The target was a phage-related protein from Bacillota.

Target sequence: MFNKKNNIFVRTPDLKLQTYHTSGGKDLIIEYLDSLPKDESALGYAILEMLANRGFEALEALETRQVRGKLWEIKFRRKNRIFYAVVEDGCVYLLHACKKQKGKAEIHEIETALQRMKEIL

Starting binder, a 69-residue minibinder: DEEEVREIVERIEELAEEAEDFLSSELKILVEFLRGKSAEELEQMGFDASELEDLFEIFVEEVRERRRQ

Predicted complex (target, then binder):
Amino acid sequence: MFNKKNNIFVRTPDLKLQTYHTSGGKDLIIEYLDSLPKDESALGYAILEMLANRGFEALEALETRQVRGKLWEIKFRRKNRIFYAVVEDGCVYLLHACKKQKGKAEIHEIETALQRMKEIL
Amino acid sequence: DEEEVREIVERIEELAEEAEDFLSSELKILVEFLRGKSAEELEQMGFDASELEDLFEIFVEEVRERRRQ
Repeated sequence: MFNKKNNIFVRTPDLKLQTYHTSGGKDLIIEYLDSLPKDESALGYAILEMLANRGFEALEALETRQVRGKLWEIKFRRKNRIFYAVVEDGCVYLLHACKKQKGKAEIHEIETALQRMKEIL
Repeated sequence: DEEEVREIVERIEELAEEAEDFLSSELKILVEFLRGKSAEELEQMGFDASELEDLFEIFVEEVRERRRQ
């Protein structure tokens, strides 16, 4: 269950969903979603809840694309995407979220996701 | 206000049922998310009545657009 007002994202260690955090403990996926307009943010939270409840099985209901090897992306309204990898036991690990970019900026976003994937695999 | 939030969610759910054939997959996902939350949970997540009214208006406009197609 996501609870923004209390800033609590409560879940158990048997997780079907993980999100990338800084060394200081900041959840970078939640931080991105909270930066969005409310229609985009609401959809982002709905997607995270589906993943938290169903793990990789939720992906069939989402618009996804393979980026490179085990790195994939979920796409949703107004050019948002969340890079992810499926890891052990059907857990979906969300690595990086951003708007679709062009040129060198797009390459940078993909490289960020790839580096984070290497850290967790 | 929880009562206002509850009323708006009910209107969204009613529109979704009435206009099921015109809902995008994203709006269907959002409706299911809203159905799963109490008004208190939505307010704790930062969705007050004003924001839910804005979501309702987006719903209405997207259904209208798909009906024109």

All structures and binding effects here were computed, and confirming them would take experiments.

The binder bearing E to D at position 62 was predicted to outperform the starting design, and it became the reference. In the binder's fourth helix, E62 had formed a salt bridge with target R77. The shorter D62 paired with both R77 and R78, suggesting that its carboxylate was better placed between the arginines. Binder E26 lost its salt bridge to R77, while binder F22 gained contact with target E63, F59 with target R77, and the G46 backbone with target K38.

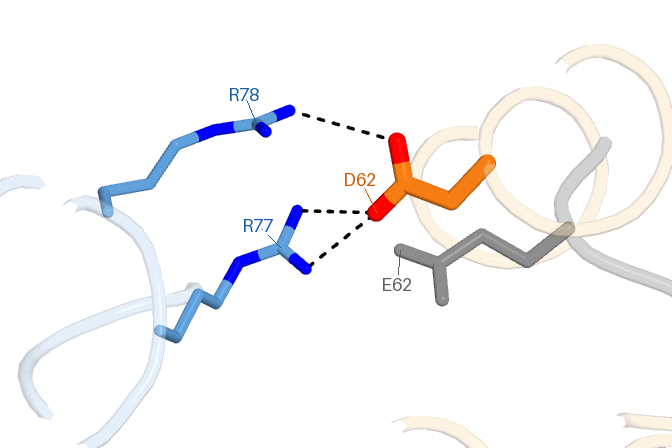
E to D at position 62 beside target R77 and R78, with the old side chain gray, the new one orange and target residues blue. These views use one predicted model apiece and draw its polar contacts as dashes; the text goes by what most predictions agree on, which may be fewer bonds.

The L to M substitution at position 30 sharply reduced predicted affinity. L30, in the binder's second helix, had rested against target A42, whereas methionine only grazed target D39 and L43. The new contacts of binder F22, G46 and F59 disappeared too. The flexible side chain probably filled this spot less well than branched leucine.

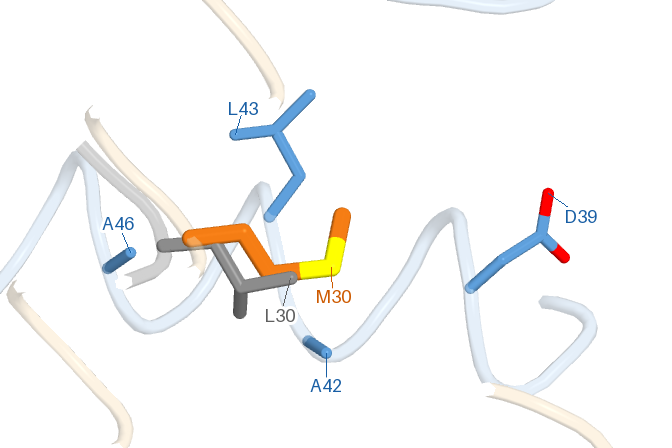
L to M at position 30, with target D39, A42, L43 and A46.

For E to D at position 51, the binding prediction was essentially unchanged. Binder E51 had only brushed target K38, while aspartate lay against it and formed a salt bridge. The added pairing brought no evident benefit, and the edit was not kept.

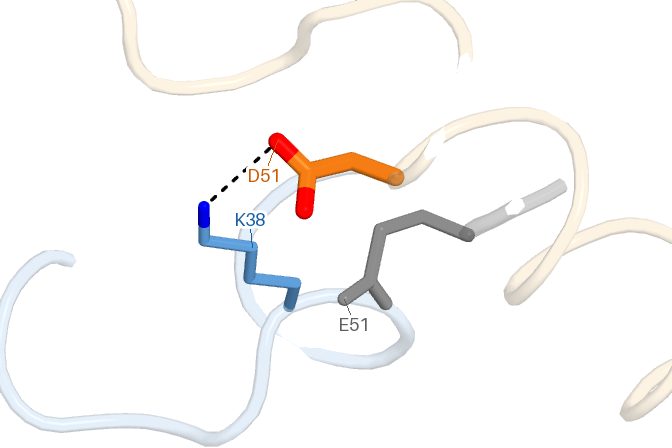
E to D at position 51, with target K38.

The variant bearing F to E at position 22 was predicted to fall far short of the reference. Binder F22 had leaned on target E63, but glutamate found no lasting partner, plausibly because the two acids repelled each other. Binder D62 and F59 also lost their hold on target R77, although binder E26 and L30 picked up contacts with target F76 and L43, respectively.

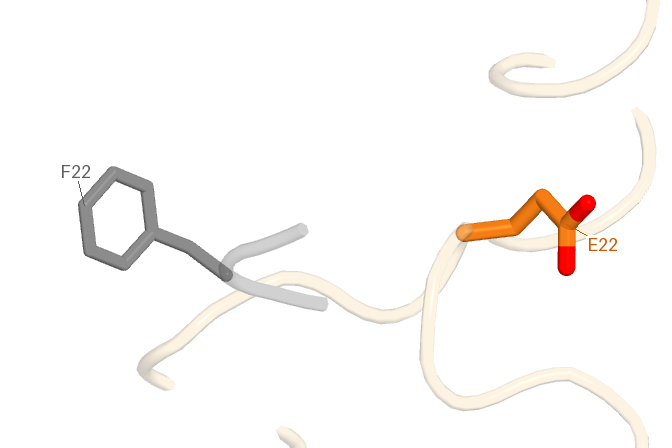
F to E at position 22, with the old binder overlaid on the new pose and no target residue near enough to draw.

The L to Q substitution at position 30 greatly lowered computed affinity. Glutamine left target A42 to touch L43 and hydrogen-bond to R77. Binder E26 regained its salt bridge to R77, but D62 lost target R78, and F22 and F59 lost their target contacts. As with methionine, the loss coincided with leaving A42, and the added polar bonds apparently could not compensate.

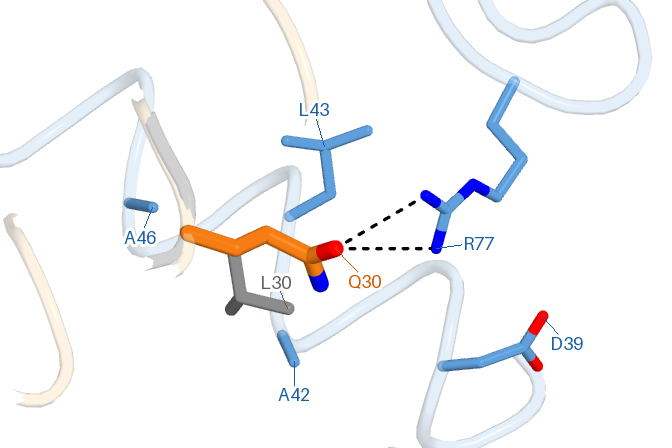
L to Q at position 30, with target D39, A42, L43, A46 and R77.

With F to K at position 22, predicted binding improved, and this variant became the reference, carrying D62 with it. Lysine kept the contact that phenylalanine had made with target E63, and added a salt bridge to it and a hydrogen bond to the backbone of target K75. Together with the glutamate result, this suggested that the site favored a positive charge.

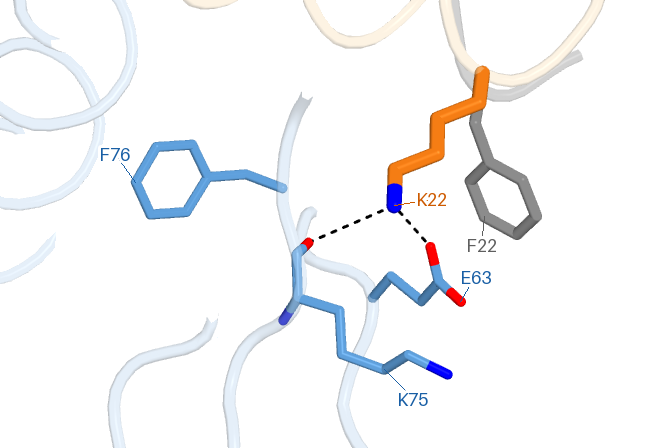
F to K at position 22, with target E63, K75 and F76.

The binder bearing V to I at position 5 was predicted to perform like the reference. Neither side chain, in the binder's first helix, made lasting contact with the target. A salt bridge appeared elsewhere, between binder E32 and target R54, without evident benefit, and V5 was retained.

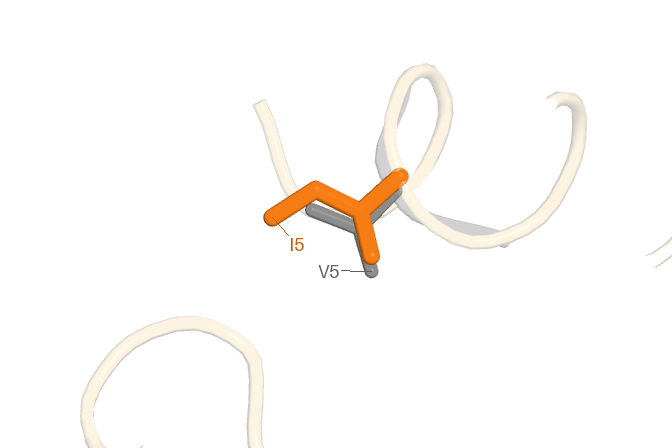
V to I at position 5, with no target residue near enough to draw.

The L to A substitution at position 55 was neutral for modelled affinity and was not adopted. Leucine, in the binder's fourth helix, had touched target K38 and D39, while alanine reached only D39. Binder E51 settled against K38 and binder F47 against target S41, which may have offset the lost bulk.

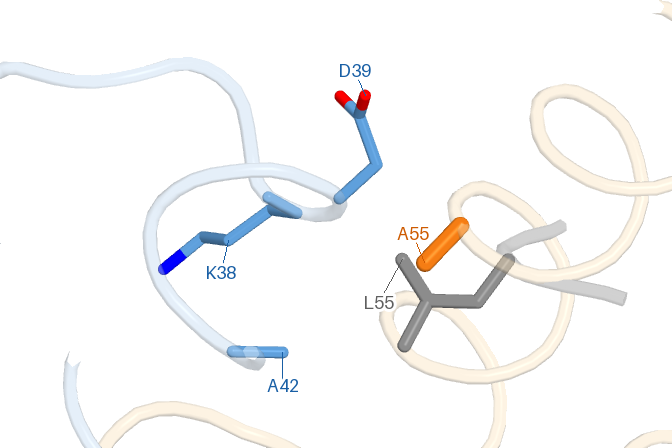
L to A at position 55, with target K38, D39 and A42.

For L to F at position 30, predicted binding stayed level with the reference, so leucine remained. The ring preserved the contact with target A42 and extended to L43, while binder E32 paired with target R54 and binder E51 met target K38. Unlike methionine and glutamine, phenylalanine still covered A42, which seemed to matter more than side-chain size.

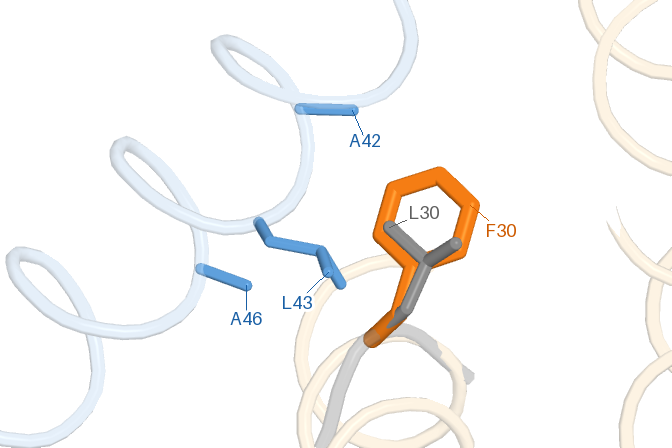
L to F at position 30, with target A42, L43 and A46.

The variant bearing F to L at position 33 was predicted to perform far worse than the reference. F33, in the binder's second helix, had spanned target Y45, A46 and E49. With leucine, the binder could not be placed reliably on the target, so its contacts could not be read. A broad, flat ring may have been needed to cover this face of the target helix.

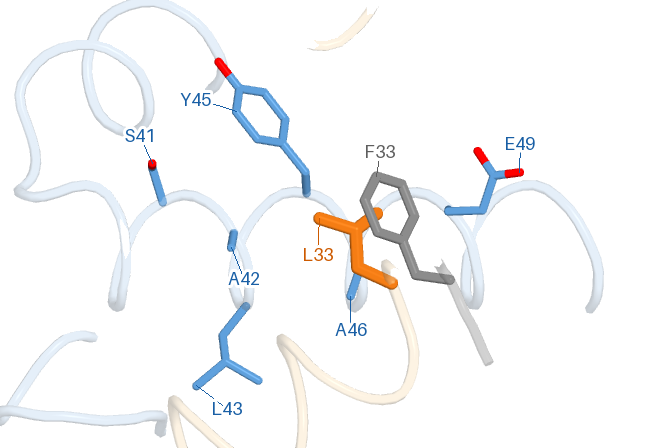
F to L at position 33, with the variant overlaid on the earlier design's pose beside target A42, Y45, A46 and E49.

The D to R substitution at position 62 cut predicted affinity severely. Aspartate's salt bridges with target R77 and R78 gave way to a positive charge close to both arginines. Repulsion was the likely cause, and a new contact between binder L55 and target A42 did not make up for it.

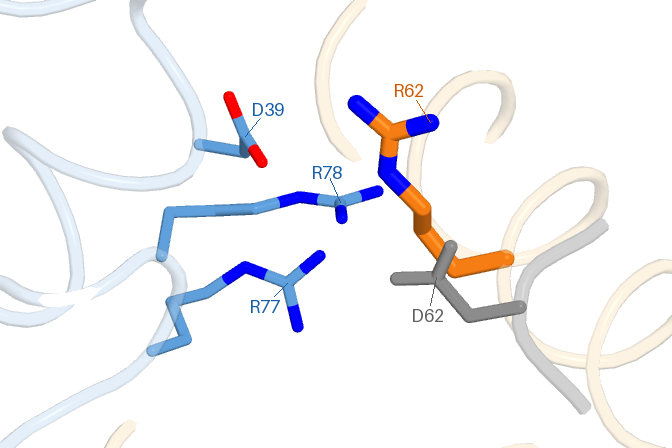
D to R at position 62, with target D39, R77 and R78.

With E to L at position 51, computed binding hardly moved, and the edit was set aside. Where glutamate had skimmed target K38, leucine lay against both K38 and target F2. Binder M45, F47 and D54 gained contacts with target I8, F2 and K38, respectively, but binder F33 lost target Y45, and binder G46 and F47 lost K38. These gains and losses may have cancelled out.

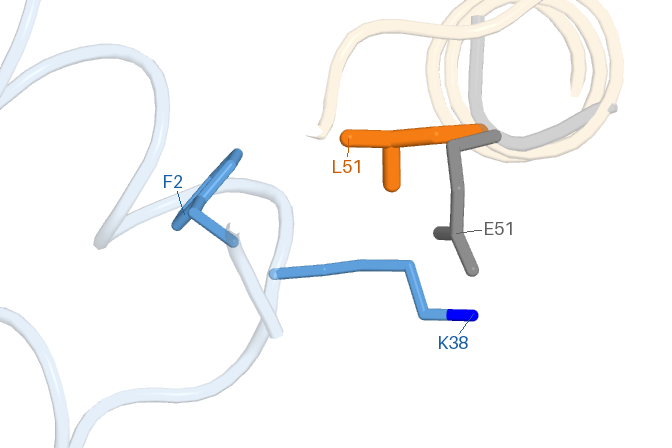
E to L at position 51, with the old binder overlaid on the new pose beside target F2 and K38.

The binder bearing K to R at position 22 was predicted to match the reference, which kept its lysine. Arginine preserved the contact and salt bridge with target E63 but lacked the hydrogen bond to the target K75 backbone. The charge pairing therefore appeared to be the more important interaction.

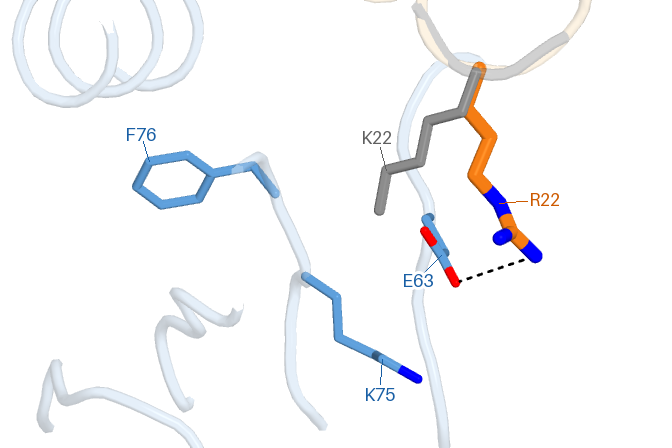
K to R at position 22, with target E63, K75 and F76.

The K to L substitution at position 37 left expected affinity about the same and was not carried forward. This binder loop residue had formed a salt bridge with target E49, whereas leucine had no persistent partner. The bridge evidently contributed little, perhaps because water competed for both charges.

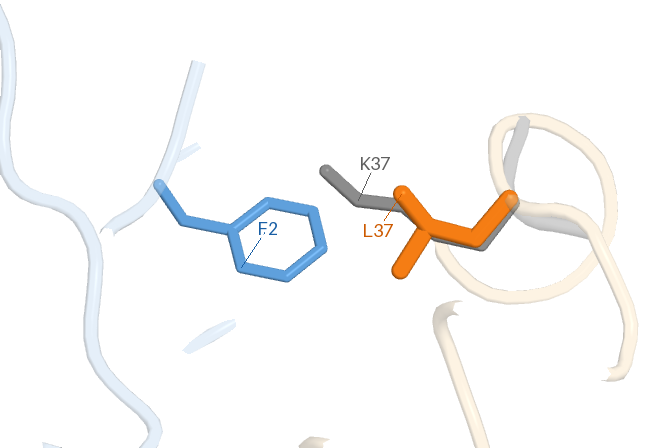
K to L at position 37, with the old binder overlaid on the new pose beside target F2.

For K to W at position 22, predicted binding was far weaker than that of the reference. Tryptophan kept none of lysine's interactions with target E63 and K75. Binder F47, L55 and F59 also lost contacts with target Y45, K38 and R77, despite some gains by binder E26, I29 and E51. The uncharged ring could not form a salt bridge, and it may have been too bulky to sit where phenylalanine once had.

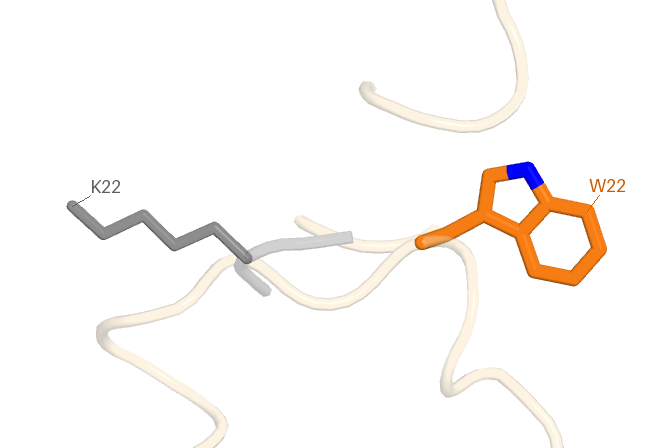
K to W at position 22, with the old binder overlaid on the new pose and no target residue near enough to draw.

The variant bearing F to D at position 33 was predicted to underperform the reference by a wide margin. Aspartate held none of the ring's contacts with target Y45, A46 and E49. The binder shifted on the target, with its G46 losing target K38 and its F47 losing both K38 and Y45. Since leucine had also fared badly, the missing ring was the likeliest cause, possibly compounded by placing an acid near E49.

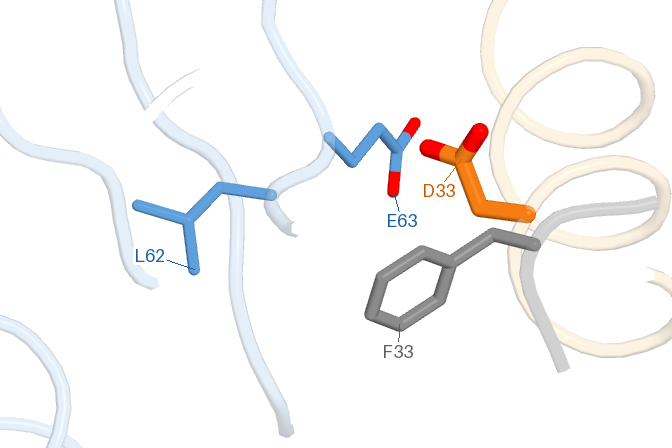
F to D at position 33, with the old binder overlaid on the new pose beside target L62 and E63.

The I to L substitution at position 29 had little effect on predicted affinity, and isoleucine stayed. Both side chains nestled against target A46 and M50 from the binder's second helix. Leucine also reached target I47, and the bridge between binder E32 and target R54 reappeared. This nonpolar patch seemed to accept either shape.

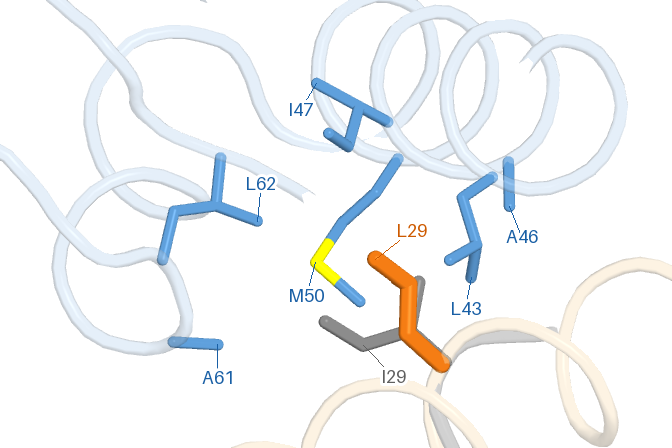
I to L at position 29, with target L43, A46, I47 and M50.

With E to H at position 26, modelled binding weakened relative to the reference, and the edit was dropped. Binder E26 had lain against target L43 and R77 and hydrogen-bonded to the R77 backbone. Histidine retained only the L43 contact, suggesting that glutamate's reach to R77 was useful even without a salt bridge.

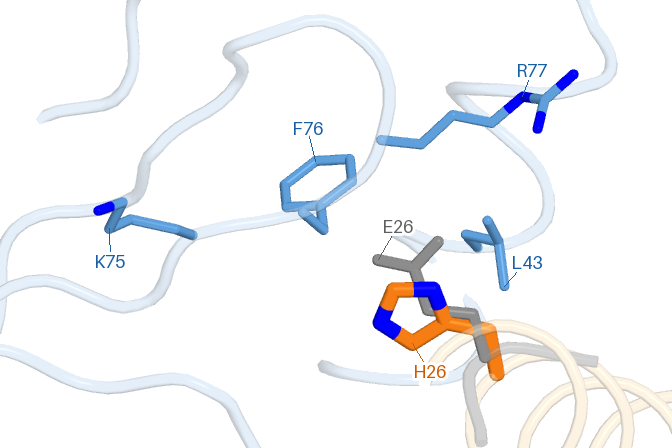
E to H at position 26, with target L43, K75, F76 and R77.

The best design overall combined E to D at position 62 with F to K at position 22. It was predicted to bind far better than the starting design, and its interface was modelled with confidence.

Final sequence: DEEEVREIVERIEELAEEAEDKLSSELKILVEFLRGKSAEELEQMGFDASELEDLFEIFVEDVRERRRQ

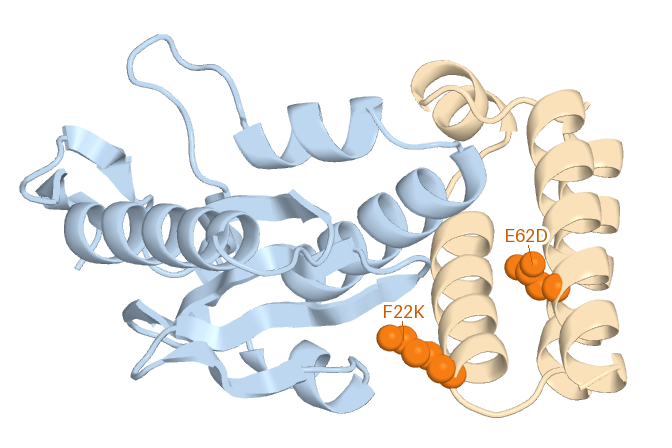
The whole final complex, with the target pale blue, the binder pale orange and the side chains that differ from the start shown as orange spheres.

Overall, the predictions favored a binder that covered the target helix around A42 to M50 with nonpolar side chains and matched the charges beside it. They favored phenylalanine at binder position 33 against target Y45, A46 and E49, leucine or phenylalanine at 30 against target A42, and isoleucine or leucine at 29 against target A46 and M50. Among polar contacts, they favored lysine or arginine at binder position 22 for target E63, glutamate at 26 for the target R77 backbone, and aspartate at 62 for target R77 and R78. Binder positions 5, 37, 51 and 55 tolerated the edits tried, and extra contacts there brought no predicted gain. The predictions argued against removing the ring at 33, and against methionine or glutamine at 30, glutamate or tryptophan at 22, histidine at 26 and a positive charge at 62.